Designing a small protein binder for the antiporter NhaA

The target was an NhaA-family Na+:H+ antiporter from Pseudomonadota, possibly a single domain of it.

Target sequence: MSQVKLSNKLDRPVDNDYDHTLGPANVEITLVEYGSYACSYCRAANERIAEVRDQLGDRLRYVFRHYPLAGSDIALRAAELVEHAKDTKSFWDAHIALMTRSETLTEEDLVAVAHDLGVPLPDPVKAGEADERAKARVQADVKSA

Starting minibinder: MKLIFAATDDKGILIIHVEANPKFKDEGSSELALLLAKRMFEKVRKEMSDKKKRDISLKIEEE

In silico complex, binder last:
């Protein structure tokens, strides 16, 4: 069983041009979530975040960063899959679809999201350039936690 | 002001950082950040208690 060591500051500052963000850069409150699409409690947290975002509007910047558990194949594959989204809307649609199912994420959920994104499921054995970029992005997020 | 909430089990890790922008400190943003973080923590913790999840920690950092 792994023990999470908490840092009292972000290793990598938030960058609205790089990070997945909702809300403006110059805001009162920044919330950064490191989470997973195959996480027992991430759905509940994301529902609360959505409620607060609705209440605070442009007073809050929400940032999502990947933190799939090492050794969880489906968590890693889900994180890499959403990084194939071609625009902001597609990313957040895929993010929501997977988070809604995160307590019981299945292969069928990944297939459905891949179809919605218009991409094949990532294949570690036959990785292309887009797959390598997705892997690097997920690894960068994990390292920044 | 900053709050860090973390939860982990054998299926995943959740870390949430909530940070008030010091540029806005005289507009009550520190109090709002704390209230936001406490509300989120209470709700997530209640969900986890109902599911009997383990390895939950909360850390509150000021200034």
């Amino acid at each position: 069983m792994s023990q999470v060591k908490l840092s009292n500051k972000l290793d990598r500052p938030v960058d609205n041009d790089y990070d997945h963000t909702l809300g403006p850069a110059n805001v009162e409150i920044t919330l950064v979530e490191y989470g997973s699409y195959a996480c027992s409690y991430c759905r509940a947290a994301n529902e609360r975040i959505a409620e607060v975002r609705d209440q605070l509007g442009d007073r809050l910047r929400y940032v999502f960063r990947h933190y799939p558990l090492a050794g969880s194949d489906i968590a890693l594959r889900a994180a890499e899959l959403v990084e194939h989204a071609k625009d902001t809307k597609s990313f957040w649609d895929a993010h929501i679809a997977l988070m809604t199912r995160s307590e019981t994420l299945t292969e069928e959920d990944l297939v459905a999201v891949a179809h919605d994104l218009g991409v094949p499921l990532p294949d570690p054995v036959k990785a292309g350039e887009a797959d390598e970029r997705a892997k690097a992005r997920v690894q960068a997020d994990v390292k920044s936690a | 002001m900053k709050l860090i909430f973390a939860a982990t089990d054998d299926k995943g890790i959740l870390i949430i950082h909530v940070e008030a922008n010091p540029k806005f400190k005289d507009e009550g943003s520190s109090e709002l950040a704390l209230l936001l973080a406490k509300r989120m923590f209470e709700k997530v913790r209640k969900e986890m208690s109902d599911k009997k999840k383990r390895d939950i920690s909360l850390k509150i950092e000021e200034e």

All structures and changes in binding described here were predicted by computation, not measured.

The first design, A33K, ranked about level with the start, which remained the running best. In the binder's helix, Ala33 had touched the target's Ile29. Lysine also reached target Leu56 and formed a salt bridge with Glu28, but lay near the positive Arg59. Binder Leu32 and Leu36 lost hydrophobic contacts, so gains and losses may have cancelled.

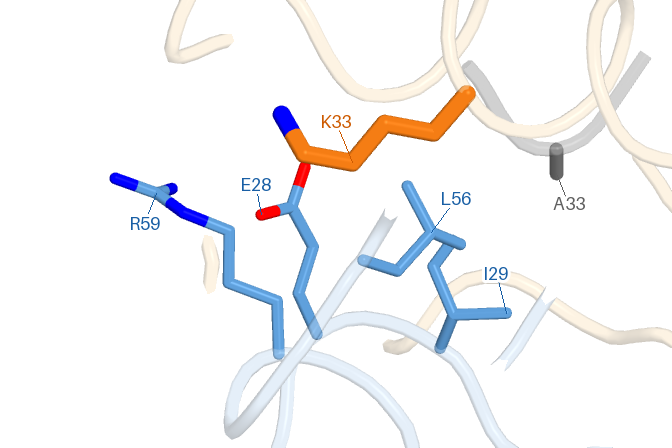
A33K near target Glu28, Ile29 and Arg59, with the old binder laid onto the new pose, the old side chain gray, the new one orange and target residues blue. Here and below, any dashes link polar atoms that lie close in one sampled model; the text counts only contacts that most of the models share.

With L14I/H17Y/V18I/L36I, predicted affinity increased, and all four replacements were kept. On the binder's second strand, Ile14 held target Glu33 and Cys42 but gave up Tyr41 and Ala45, while Tyr17 and Ile18 retained their predecessors' partners. In the helix, Ile36 added target Ile29 and Leu56 to Val52. Fuller coverage of that hydrophobic patch may have helped, though no replacement was tested alone.

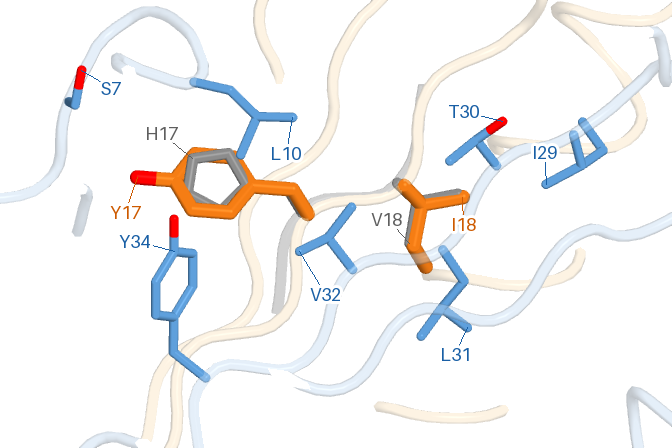
H17Y and V18I beside target Leu10, Leu31, Val32 and Tyr34.

E61V, on the third strand, scored far above the running best and was carried forward. Glutamate and valine both rested against the target's Asn8, so the contacts did not explain the gain. One possibility is that valine, which favors strands, steadied the binder's sheet.

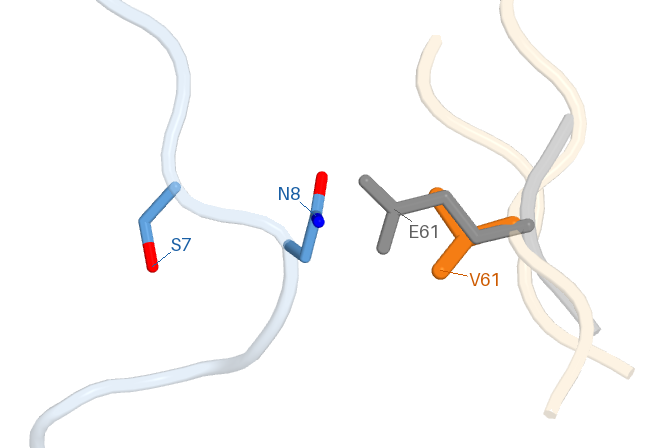
E61V beside target Ser7 and Asn8.

T8Q/I15Q/M48H was predicted to bind more tightly and became the running best. On the first strand, Gln8 traded a backbone hydrogen bond with target Tyr41 for a bond to the backbone of Val4. On the second, Gln15 left target Tyr67 and bonded to the backbone of Ser7. In a loop, His48 stayed against target Tyr41 and bonded to the backbone of Ser40. Target loops often leave backbone groups free for polar side chains, which may explain the joint gain.

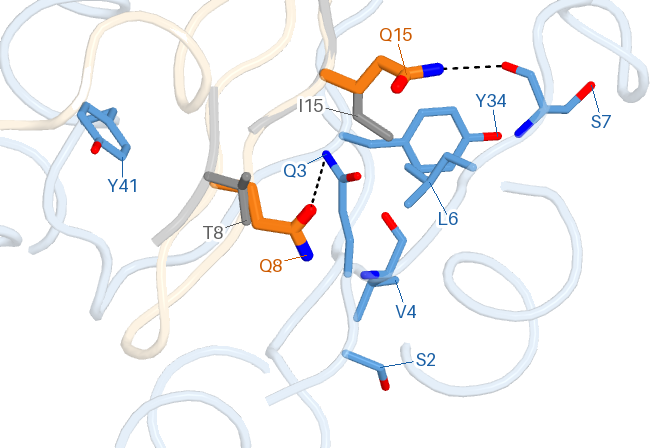
I15Q and T8Q with target Gln3, Val4, Ser7 and Tyr34.

S29T/E31R/K51R ranked far worse and was dropped. In the helix, Thr29 leaned more firmly on target Glu28 than serine had, and position 31 still had no stable partner. In a loop, Arg51 lost lysine's contact with target Tyr41. Binder Gln8 and Ile13 also let go of target Val4, suggesting a disturbance beyond the replaced sites.

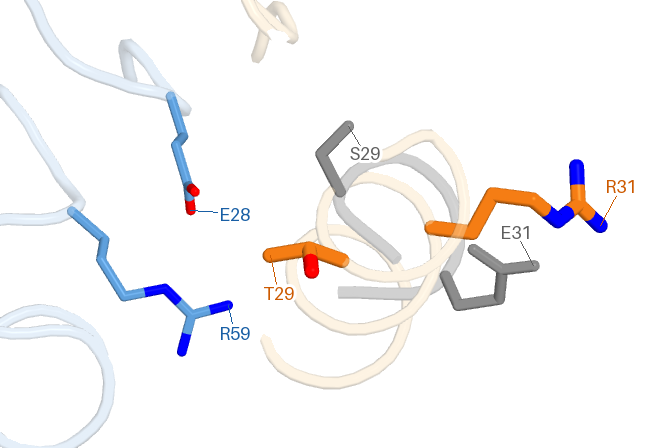
S29T and E31R with target Glu28 and Arg59.

For G12P/Q15I/A20P, all on the second strand, predicted affinity decreased sharply. Pro12 and Ile15 met target Tyr67, but the bond to Ser7 disappeared and the binder shifted. Position 20 still only grazed the target. Proline lacks a backbone amide hydrogen and fits poorly in sheets, so it may have distorted this strand.

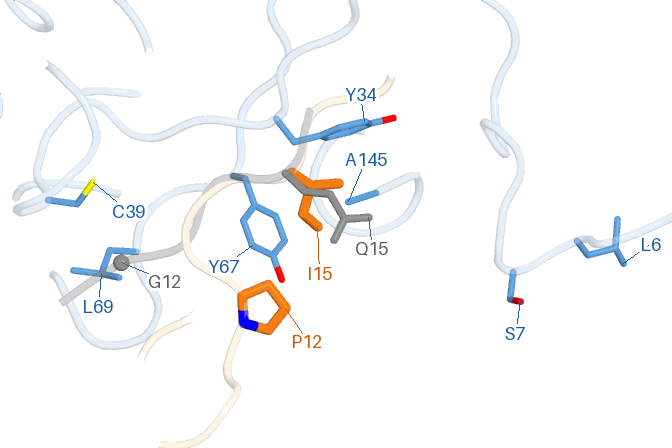
Q15I and G12P with target Ser7, Tyr34 and Tyr67.

V44A was predicted to be severely damaging. From the binder's helix, Val44 had nestled against the target's Tyr41, Ala44 and Ala45, and the shorter alanine kept no steady contact. Removing two methyl groups probably left a gap in a snug hydrophobic site.

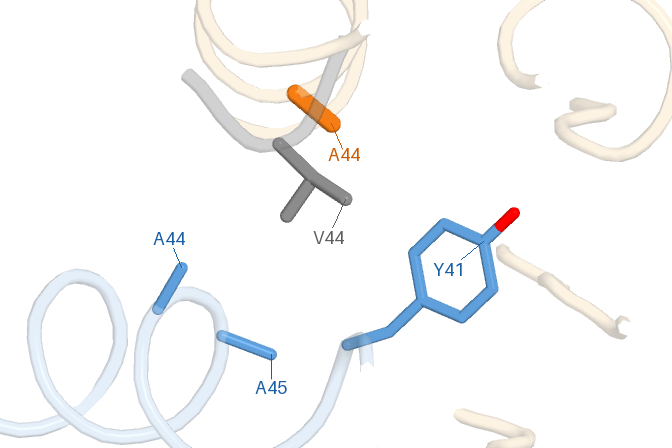
V44A facing target Tyr41, Ala44 and Ala45.

E63N, at the binder's C-terminus, scored below the running best. Neither residue engaged the target consistently, so direct contacts offered no explanation. Elsewhere, binder Gln15 lost its bond to target Ser7.

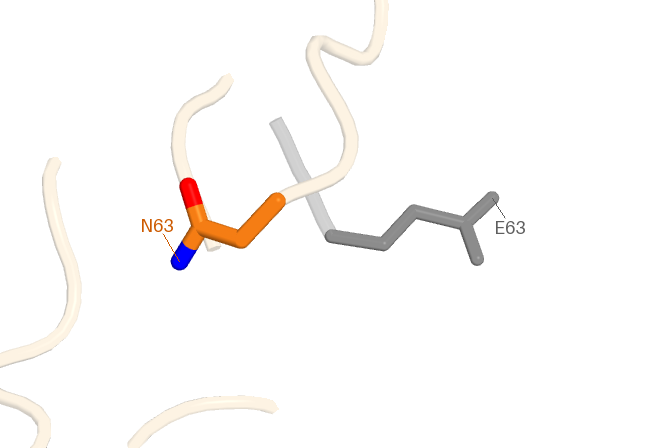
E63N, with the old binder laid onto the new pose and no target residue near enough to draw.

The loop replacement F24Y ranked worse. Tyrosine lay against target Val27 and Glu28 just as phenylalanine had, and its hydroxyl found no hydrogen bond on the target. The extra polar group may have carried a cost, but the local contacts left the cause unclear.

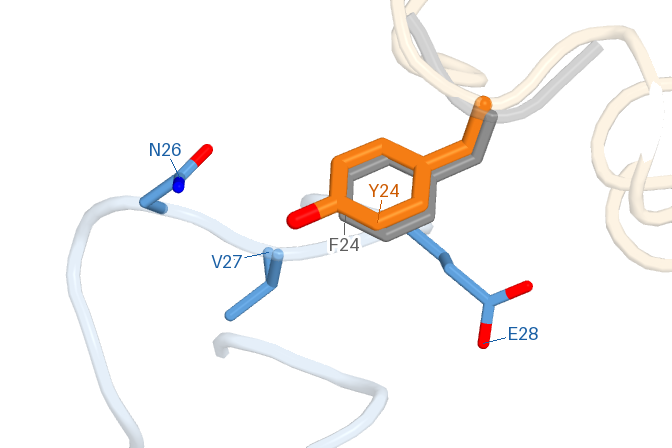
F24Y beside target Asn26, Val27 and Glu28.

Q8S/Q15I/E31K/V61E was predicted to bind much more weakly. Ser8 and Ile15 returned to target Tyr41 and Tyr67, giving up the glutamines' bonds to Val4 and Ser7. Lys31 had no steady partner, and Glu61 touched target Asn8. Reversing the favorable E61V plausibly contributed, as did losing those bonds, but their shares could not be separated.

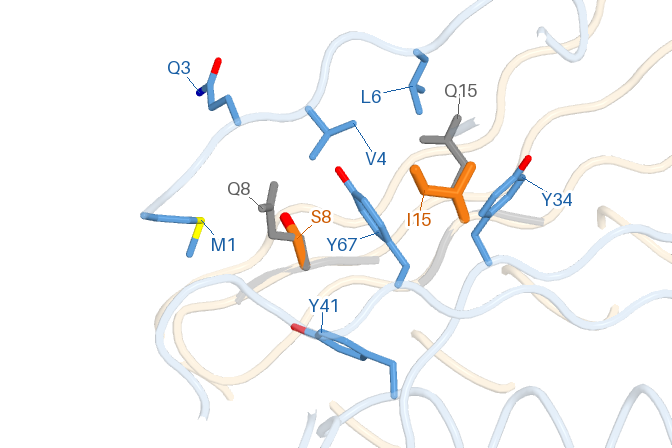
Q15I and Q8S with target Val4, Leu6, Tyr41 and Tyr67.

I4K/D9P/E27Q decreased predicted affinity. On the first strand, Lys4 kept the contact with target Asn8 and added a bond to the backbone of Ser7, while binder Gln15 lost its own bond there. Pro9 surrendered aspartate's hydrogen bond to target Ser40 and its contact with Tyr41. Loop position 27 remained peripheral. The losses seemed to outweigh the new bond.

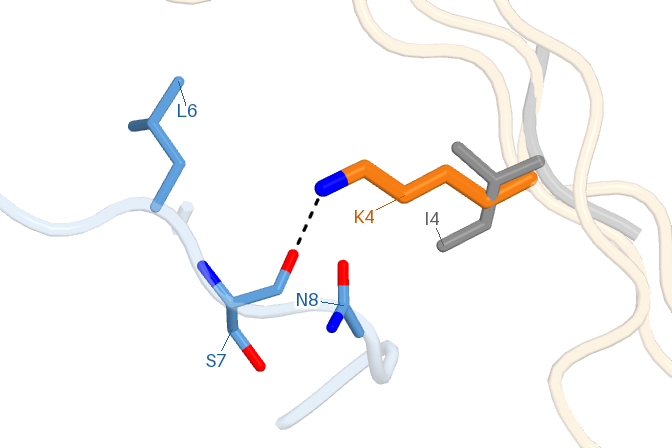
I4K beside target Leu6, Ser7 and Asn8.

D10M/N21W/S29F/V44L scored far below the running best, and the binder could not be placed reliably on the target. Previously, loop residue Asp10 had touched target Met1, and Asn21, also in a binder loop, had bonded to the backbone of target Val27 and Glu28. Larger side chains there or at helix positions 29 and 44 may have crowded the interface, but the new contacts were unknown.

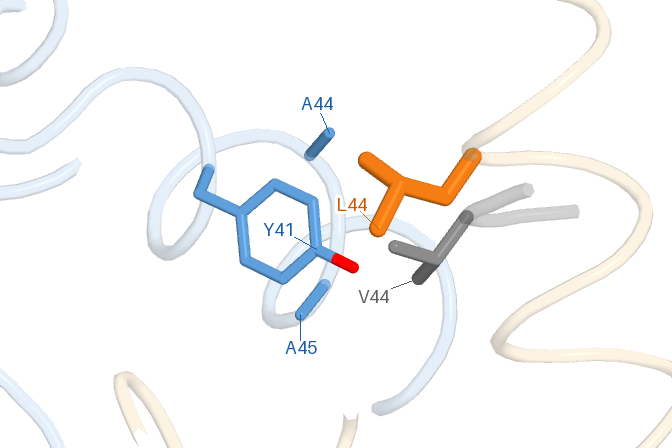
V44L with target Tyr41, Ala44 and Ala45.

The helix replacement L32Q brought a large decrease in predicted affinity. Leucine had covered the target's Ile29 and Leu56, whereas glutamine made no lasting contact. A polar amide was probably a poor match for those hydrocarbon side chains.

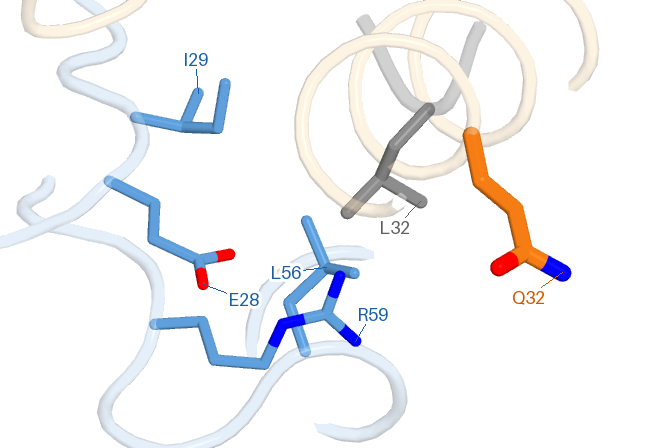
L32Q near target Ile29 and Leu56.

K43V, further along the helix, ranked far worse. Lys43 had lain against target Ala44 and Arg48 and formed a salt bridge with the target's Glu47. Valine kept the first two partners but lost the bridge. Both the missing charge and valine's weaker preference for helices could have mattered.

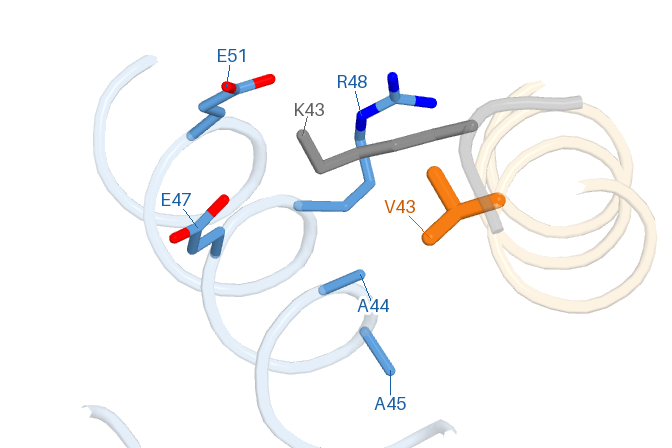
K43V facing target Ala44, Glu47 and Arg48.

A7G/K11R/I13M/K43L was predicted to be strongly damaging. Arg11, in a loop, bonded to the backbone of target Glu103, but on the strands Gly7 nearly lost target Tyr41 and Met13 lost target Val4 and Leu6. The binder also shifted. Leucine suits a helix, yet like valine at position 43 it could not bridge to target Glu47, which may have added to the cost.

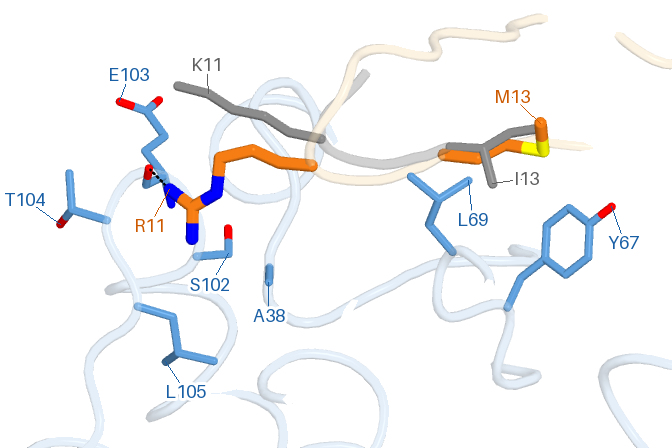
I13M and K11R with target Tyr67, Leu69 and Glu103.

D10L/E19P/L32Y/V44T ranked far worse and gave no trustworthy model of the complex. On the second strand, Glu19 had paired with the backbone of target Thr30, an arrangement proline could disrupt. Helix positions 32 and 44 brought hydroxyls to formerly hydrophobic contacts, and loop position 10 lost its charge beside target Met1. Any of these might have contributed.

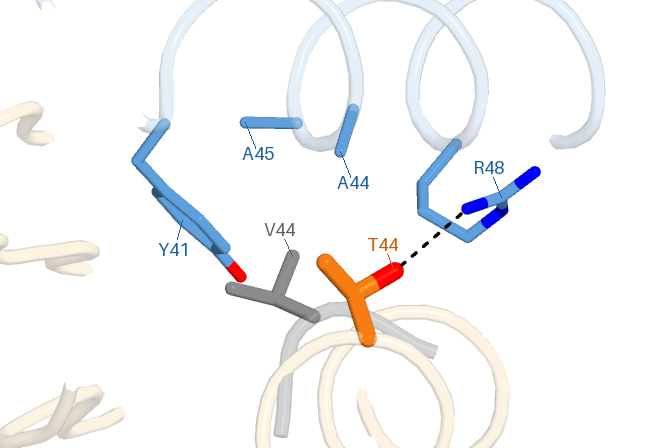
V44T with target Tyr41, Ala44, Ala45 and Arg48.

With A7W/K11W/I13Y/I18T, predicted binding was much weaker. On the strands, Trp7 and Thr18 retained target Tyr41 and Leu31 respectively, while Tyr13 kept target Tyr67 but lost Val4 and Leu6. Trp11, in a loop, only skimmed the surface. Tyrosine thus lost the same partners as methionine had at position 13, hinting that isoleucine fitted better, although both came with other replacements.

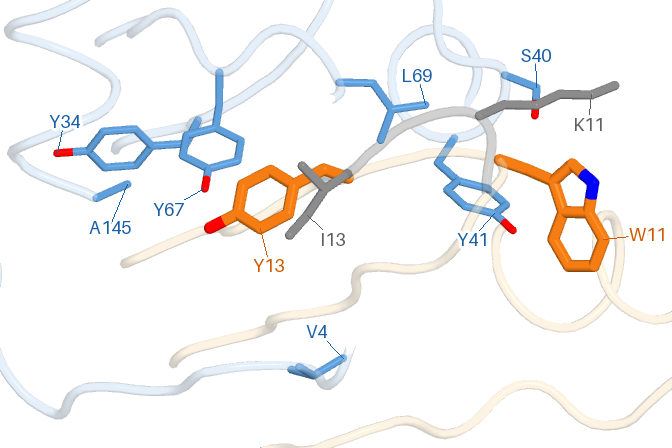
I13Y and K11W with target Val4, Tyr67 and Leu69.

E19L scored below the running best. Leucine preserved the second strand's backbone pairing with target Thr30 and added side-chain contacts with Leu10 and Thr30. However, binder Ile4, Gln15 and Tyr17 lost contacts with target Asn8, Ser7 and Lys9 respectively. The local gain may have come at the expense of that neighboring loop.

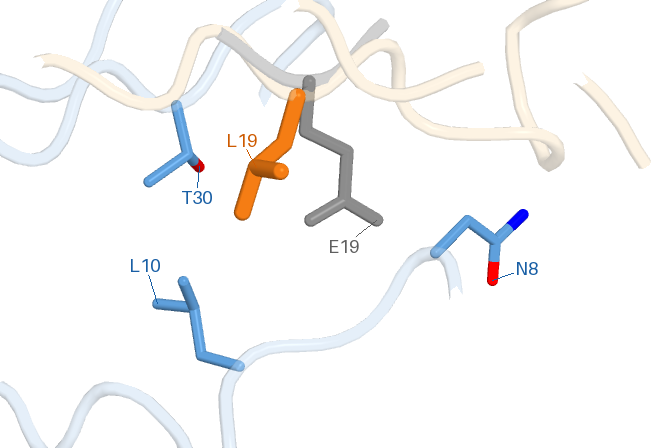
E19L beside target Asn8, Leu10 and Thr30.

D10E/E19F/F24H/R39M was predicted to bind more weakly. Phe19 spread across target Leu10, Thr30 and Val32, and Met39 removed a positive helix charge near target Arg48. In the loops, His24 exchanged contact with target Val27 for a bond to the backbone of Asn26, and Glu10 lost target Met1. As with E19L, new hydrophobic contacts came with losses along the target's N-terminal segment, here at Val4 and Asn8, which may have outweighed them.

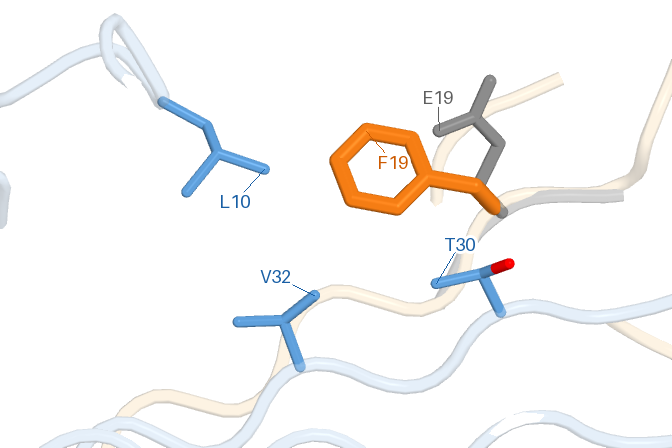
E19F beside target Leu10, Thr30 and Val32.

The best design overall was the fourth, which carried T8Q/L14I/I15Q/H17Y/V18I/L36I/M48H/E61V. It ranked far better than the start, and its interface was predicted with confidence.

Final sequence: MKLIFAAQDDKGIIQIYIEANPKFKDEGSSELALLIAKRMFEKVRKEHSDKKKRDISLKIVEE

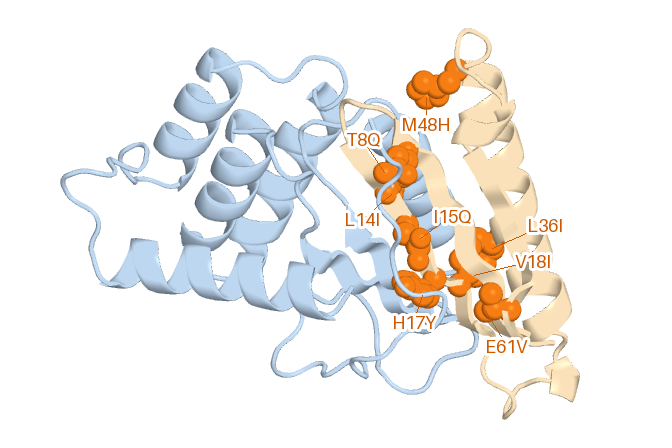
The whole final complex, with the target pale blue, the binder pale orange and side chains that differ from the start as orange spheres.

Against this target, the predictions favored a binder that extended the target's sheet, with the backbones of binder residues 15, 17, 19 and 21 pairing with target Tyr34, Val32, Thr30 and Glu28. Isoleucines at 13, 14, 16 and 18 and Tyr17 supplied nonpolar contacts along that strand. Nearby, the favored design used polar side chains, Gln8, Asp9, Gln15 and His48, to hydrogen bond to the target's loops, though support for them came only from combined replacements.

On the binder's helix, the predictions favored aliphatic residues at 32 and 36 for the patch formed by target Ile29, Val52 and Leu56, a positive Lys43 opposite target Glu47, and a compact hydrophobic Val44 against target Tyr41, Ala44 and Ala45. Single replacements also supported binder Phe24, Glu63 and especially Val61, for reasons the contacts did not reveal.

The clearest things to avoid were shrinking Val44, making position 32 polar and exchanging Lys43 for an aliphatic residue. Designs with prolines in the strands, several bulky aromatics added together or a hydrophobic residue at 19 also ranked worse. Extra contacts alone did not ensure higher predicted affinity, particularly when the binder's hold on the target's N-terminal segment slipped.